Designing a minibinder for a Tissierellia SAM-dependent methyltransferase

The starting design is a 90-residue minibinder that rests a long acidic loop and several helices against a SAM-dependent methyltransferase from Tissierellia. All structures and binding effects here are computed predictions, with no experimental measurements behind them.

Target: MISLRLNEICNLVDKNSIVADIGTDHGIIPMMLSKNCISKKIIATDISKNSLEKLEKKLILNDNITNIETRVSDGLDCLDEFEVDTIIISGMGGILIKEILERNLNIAKSANYLILSPNNSLDVLRKILYENNFFIEKEKDVFENQKYYQILKVKRGKDFYKNEYEYLYGKLLIKNKSENLKLFLENEIKKYESILEKINIESKDNERILELNGLIDEIRGILSEF

Starting binder: MFDDDFDADAFADYFFENIPDDDFADDIFSDDDEDPAIFYMISLKKQKKLEYLKDRARRADDEEEREEYLEKAFNVWLEAREEYLKLVEE

Co-folded model of the target and the binder:
Amino acid sequence: MISLRLNEICNLVDKNSIVADIGTDHGIIPMMLSKNCISKKIIATDISKNSLEKLEKKLILNDNITNIETRVSDGLDCLDEFEVDTIIISGMGGILIKEILERNLNIAKSANYLILSPNNSLDVLRKILYENNFFIEKEKDVFENQKYYQILKVKRGKDFYKNEYEYLYGKLLIKNKSENLKLFLENEIKKYESILEKINIESKDNERILELNGLIDEIRGILSEF
Amino acid sequence: MFDDDFDADAFADYFFENIPDDDFADDIFSDDDEDPAIFYMISLKKQKKLEYLKDRARRADDEEEREEYLEKAFNVWLEAREEYLKLVEE
Repeated sequence: MISLRLNEICNLVDKNSIVADIGTDHGIIPMMLSKNCISKKIIATDISKNSLEKLEKKLILNDNITNIETRVSDGLDCLDEFEVDTIIISGMGGILIKEILERNLNIAKSANYLILSPNNSLDVLRKILYENNFFIEKEKDVFENQKYYQILKVKRGKDFYKNEYEYLYGKLLIKNKSENLKLFLENEIKKYESILEKINIESKDNERILELNGLIDEIRGILSEF
Repeated sequence: MFDDDFDADAFADYFFENIPDDDFADDIFSDDDEDPAIFYMISLKKQKKLEYLKDRARRADDEEEREEYLEKAFNVWLEAREEYLKLVEE
């Protein structure tokens, strides 16, 4: 079975592109891009030499795949400006992706697109993209293996955010009334209500209670537009 | 609940197995899973800090760097446990 998350990431890659996959792990995205004839060239990077050796062994066994190059690298360090059309970063938290982009912002801006799928801290990632004149052109979400994933297709440009919650939940997913986002938000309310039931009512340091109730009220407001 | 003494290997096993690192997971924790419940009951600031430290430890270049992130995570977890205990105690 093909991963829904990885399939959606690959579907956002322009045909005949030169792609870098950052933190490629076992090289699944590079192999998908090559086997499906999407990308002209793929640079598969990882900080772990061992992960890249596993991919390299697969490439030897698949001698008809000739357009994948491996590089040991921390983030974007191994890339030159304008070397690639598209940079893919997935499977990392949003704060870590922020740090990768900030360290080599000139390289990140030289690509036509960034395709980002963070595991967490979506708000941190969206804020740094906005602050550095990136524009989110498309947002996708999928539900897979009991998890909701978001995927962002990003280019240079000026974006606009009206509400703080748009950084966390995605203004395009909200605007398009994503069914996955709706279901996720409904589950978050249930989760927060369950947490509130566990908190001792006599605990007078109510910072967490105020935080949880604020989140619930905000989500109910968002869901009222669905 | 994890012991108060820092042991990098033991804490790593505990931390990576028991502490969530996804904001958009569809899990509603059960009453039987005390350690994941601790994570969801603490402040969002501490949740993000633990998630970040987990990313960094997973990604570390060498064992010394990995141990530094794990020790930071251990100290945050001790603070989180204290916060949790106050929330569930009288």

The binder's loop runs past target Q146, K147 and Y148, its second helix meets target I195 and R208, and its third lies along target G93, I95 and E99. Each candidate adds binder mutations to the working design, the best so far.

Q: Binder D21 makes a backbone hydrogen bond to target N120, and binder Q47 grazes target R208. What do D21S and Q47S do to predicted binding?

A: They impair it. S21 only brushes N120 and S47 finds no steady partner. Binder F24 also loses target Y148, so the loop may be less well seated.

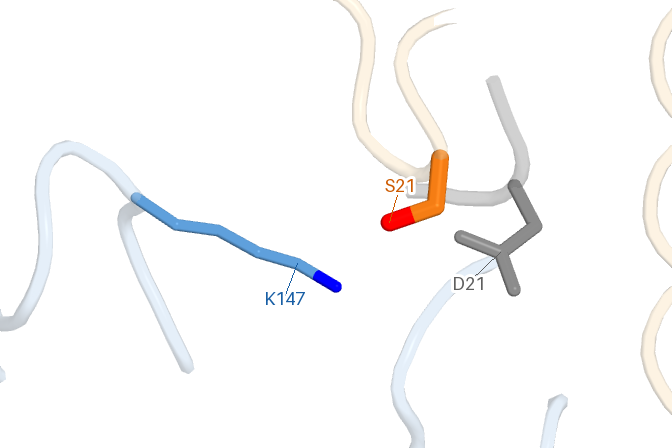
D21S near target K147, with the old side chain gray, the new one orange and target residues blue. The close-ups each come from a single predicted structure, whose polar contacts are dashed; the text counts only contacts that most of the models share.

Q: Binder F29 rests on target I195 and K198, R59 skims target I47 and L96, and L87 lies against target R208, its backbone bonded to target N200. With F29H, R59K and L87H, is the binder predicted to be less sticky?

A: Yes, less sticky. H29 has no lasting contact, K59 stays peripheral, and H87 trades its partners for target S203 and N206. Polar histidine may be a poor substitute at these hydrophobic positions.

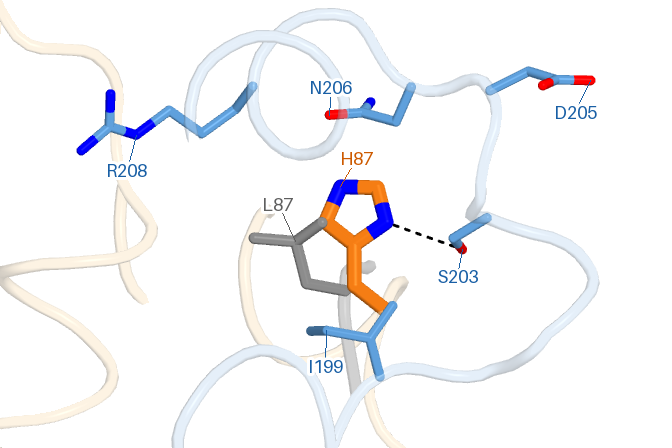
L87H with target I199, S203, N206 and R208.

Q: Binder F24 nestles against target L122, Y148 and F184, L44 against target E211 and L215, and L87 against target R208. Is F24V with L44H and L87T predicted to be better, worse or a tie?

A: Worse. H44 hydrogen-bonds to R208 and E211, and T87 keeps its backbone bond to target N200, but V24 merely grazes target Q146. Losing the large aromatic ring is a plausible cost.

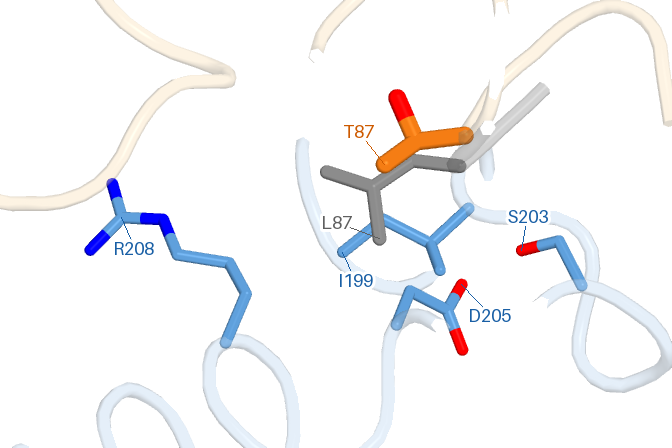
L87T with target I199, D205 and R208.

Q: Binder K48 forms a salt bridge with target D123, and binder E51 leans on target N120. How do K48R and E51L affect predicted binding?

A: They enhance it, and both enter the working design. R48 keeps the bridge and also reaches target S121, while L51 still covers N120. Arginine's reach may help, as may leucine's easier burial compared with a charged glutamate.

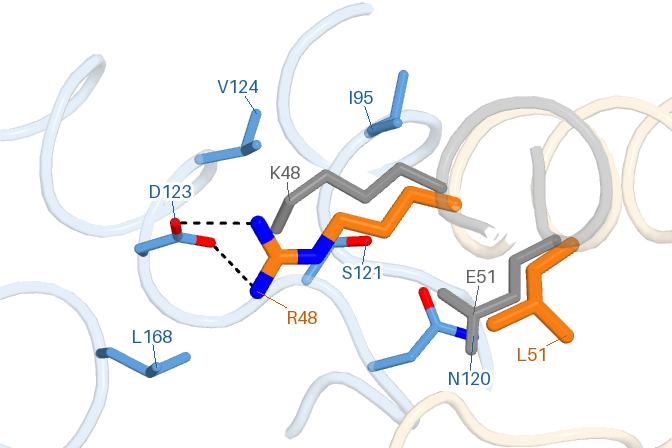
K48R and E51L with target N120, S121 and D123.

Q: Binder L44 bonds through its backbone to target E211, while Y52 covers target I95 and E99 and hydrogen-bonds to the latter. Do L44Y and Y52L make the modelled binder less sticky?

A: Yes, far less. Y44 loses the backbone bond, L52 retains only I95, and binder R56 leaves target L96. Leucine lacks tyrosine's hydroxyl and breadth, which may explain part of the drop.

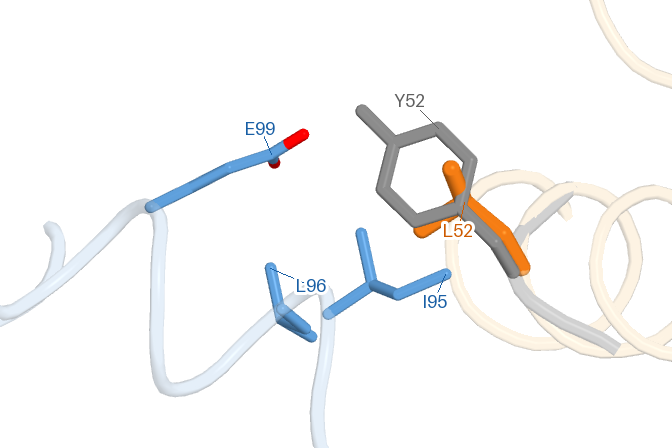
Y52L with target I95, L96 and E99.

Q: Binder D23 now just brushes target N120 and S121, and F29 lies across target S194, I195 and K198. Is the prediction for D23N with F29D better, worse or a tie?

A: Roughly a tie, so the working design stays. D29 makes only glancing contact, but the backbones of binder N23 and I28 bond to target K191 and K198, respectively, perhaps compensating.

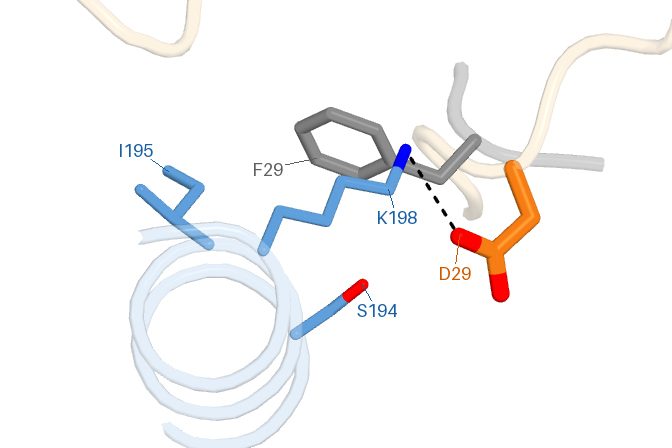
F29D with target S194, I195 and K198.

Q: Binder D22 pairs with the charge of target K147, A25 grazes target K191, and R59 rests on target M92. What do D22N, A25P and R59F do to computed binding?

A: They enhance it, and all are carried forward. N22 meets target Q146, P25 settles against K191, and F59 covers target M92 and L96. Binder D23 gains hydrogen bonds to the backbones of target Q146 and Y148. Proline may stiffen the loop and phenylalanine suits a greasy patch, though their contributions cannot be separated.

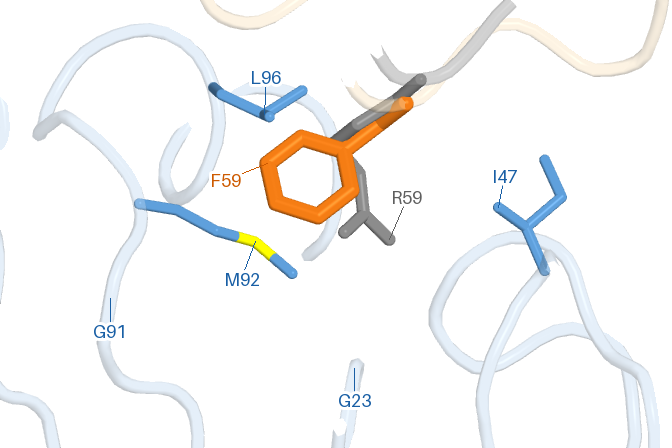
R59F with target I47, G91, M92 and L96.

Q: Binder L51 touches target N120, and Y52 engages target I95 and E99. With L51I and Y52I, is the binder expected to be less sticky?

A: Yes. I51 keeps N120, but I52 loses E99, the binder shifts, and its D23 lets go of target Q146. Isoleucine branches close to the backbone and may fit this helix less comfortably.

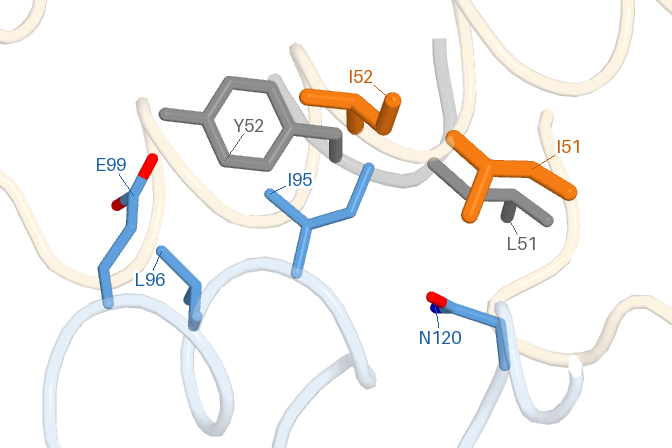
L51I and Y52I with target I95, E99 and N120.

Q: Binder D21 now forms a salt bridge with target K147, A60 skims target I47, and D61 touches I47 near the like charge of target D74. Does D21Y with A60S and D61Q come out better, worse or tied in the prediction?

A: About tied, and nothing is kept. Y21 lies against K147, S60 still skims I47, and Q61 holds I47 without the repulsion. Relieving that repulsion may offset the lost bridge.

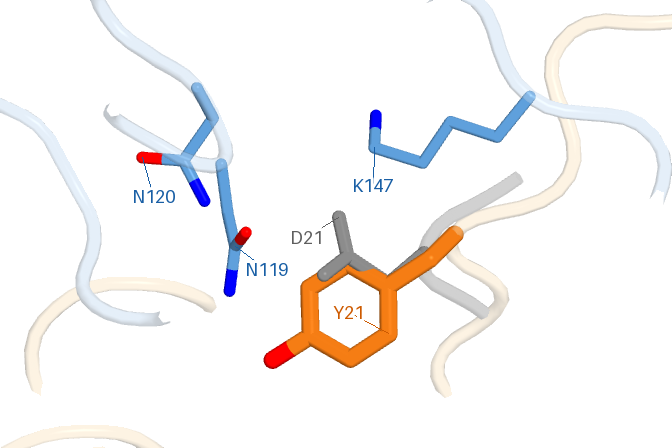
D21Y with target N119, N120 and K147.

Q: Binder F29 spans target S194, I195 and K198, while V88 lightly touches target K198 and N200. How do F29H and V88W change predicted binding?

A: They impair it. W88 reaches target K198 and I199, but H29 again finds no stable partner, and binder D23 loses its bonds to target Q146 and Y148. The added bulk apparently cannot make up for a displaced loop.

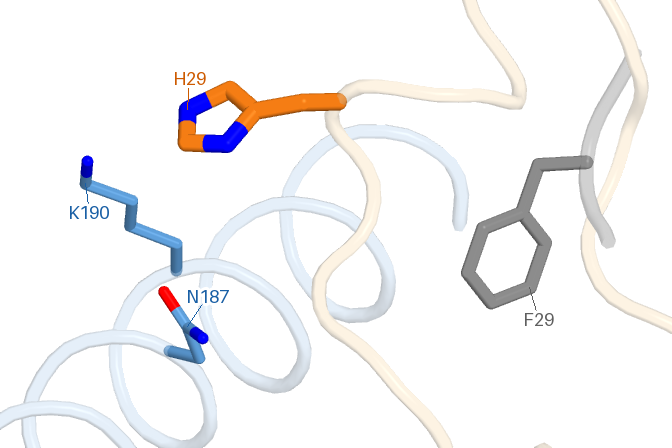
F29H, with the old binder laid onto the new pose, near target N187 and K190.

Q: Binder D21 bridges to target K147, D55 bonds to target G93 and touches L96, and L87 sits against target I199 and R208. Do D21S, D55E and L87M leave the modelled binder less sticky?

A: Yes. E55 and M87 preserve their contacts, but S21 gives up the bridge and binder D23 loses its bonds to target Q146 and Y148. A loosened loop is a likely contributor.

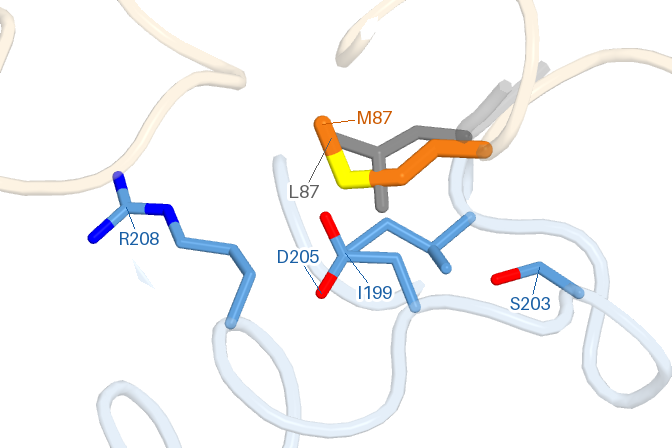
L87M with target I199, D205 and R208.

Q: Binder M41 stretches over target I195, K198 and I199, and Y52 engages target I95 and E99. Is M41L with Y52H predicted to be better, worse or a tie?

A: Worse. L41 no longer reaches I199. H52 keeps the hydrogen bond to E99 but lies only against I95. Both shorter side chains may cover too little surface.

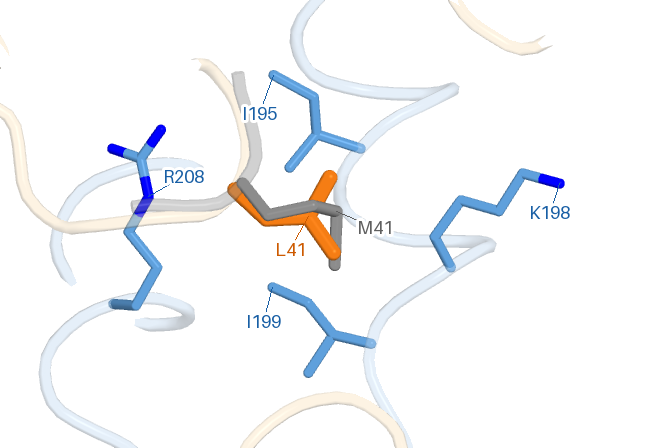
M41L with target I195, K198, I199 and R208.

Q: Binder D23 hydrogen-bonds to target Q146, Y148 and N187, Y40 bonds through its backbone to target R208, and R56 touches target L96 and bridges to E99. What do D23H, Y40M and R56Y do to predicted binding?

A: They impair it greatly. M40 adds contact with target K191 and I195, but H23 only brushes target K147, and Y56 reduces the bridge to a hydrogen bond. The loss of the network around D23 probably matters, with the charge pair a possible further cost.

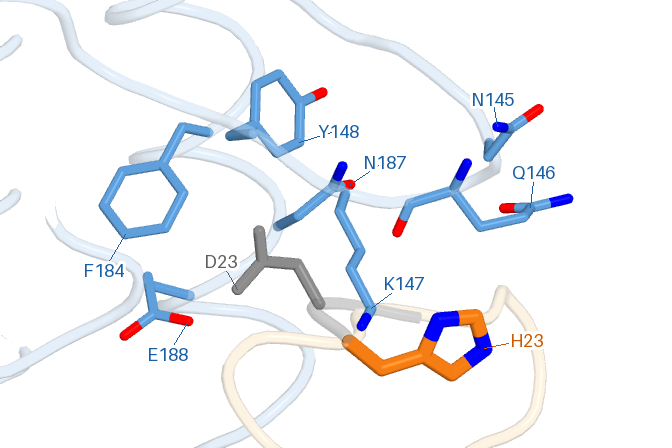
D23H with target Q146, K147, Y148 and N187.

Q: Binder D21 and R56 form salt bridges with target K147 and E99, respectively, while E90 bonds to target N200 near the like-charged E202. With D21Y, R56I and E90Q, is the binder predicted to be less sticky?

A: Yes. Both bridges vanish, I56 just grazes target L96, and Q90 touches N200 without the bond. Since D21Y was tolerated in another combination, suspicion leans toward the other mutations.

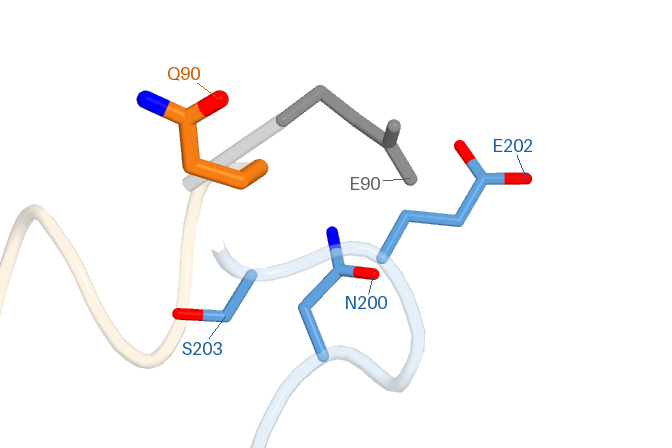
E90Q with target N200, E202 and S203.

Q: Binder L51 rests on target N120, and E89 skims target N200. Does L51V with E89L come out better, worse or tied in the prediction?

A: Worse. Both positions keep their partners, so local contacts do not explain it. The binder's loop does rearrange, with D23 leaving target Q146 and K147, as also happened in the candidate containing L51I.

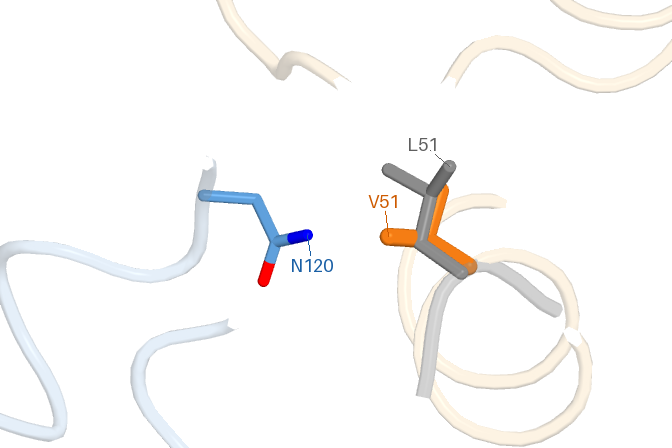
L51V with target N120.

Q: Binder F29 covers target S194, I195 and K198, and L87 meets target I199, N200 and R208. How do F29M and L87I affect computed binding?

A: They impair it. I87 keeps its contacts, but M29 holds only S194 and binder D23 slips from target Q146. Losing the broad ring may unsettle the loop in this arrangement.

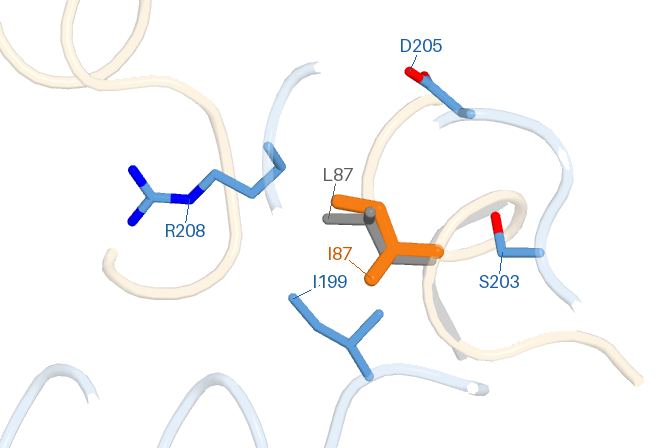
L87I with target I199, D205 and R208.

The best design overall carries D22N, A25P, K48R, E51L and R59F. It is predicted to bind far better than the start, with a confidently modelled interface.

Final binder: MFDDDFDADAFADYFFENIPDNDFPDDIFSDDDEDPAIFYMISLKKQRKLLYLKDRARFADDEEEREEYLEKAFNVWLEAREEYLKLVEE

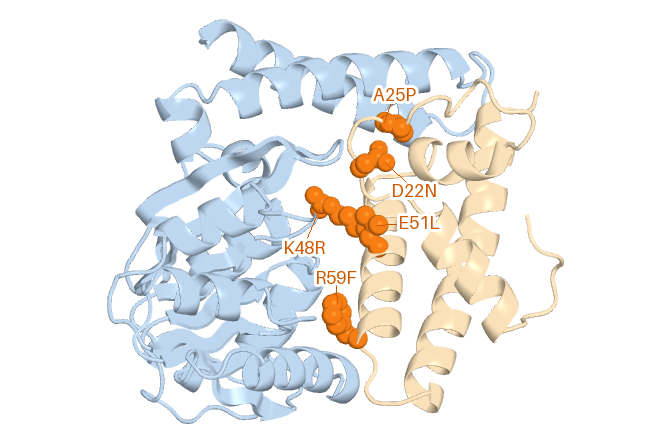
The final complex, with the target pale blue, the binder pale orange and side chains that differ from the start as orange spheres.

The predictions favor a binder loop seated along target Q146 to Y148, with a small hydrogen-bonding aspartate at 23, an aromatic ring at 24, and the N22 and P25 that accompanied this seating. On the third helix they favor R48 for target D123, L51 over target N120, tyrosine and arginine at 52 and 56 for target E99, and F59 over target M92 and L96. Binder D55 and R58 bond to the backbone of target G93 and G91. Hydrophobic F29, M41 and L87 cover the target between I195 and I199, while the binder's backbone engages target N200, R208 and E211.

They disfavor candidates that shrink Y52, remove the charge of R56, put isoleucine or valine at 51, replace L87, or place histidine at 23 or 29. Binder positions 21, 60 and 61 look more forgiving, and aspartate at 29 was tolerated alongside D23N. Because mutations always came in groups, each single-position preference remains an inference.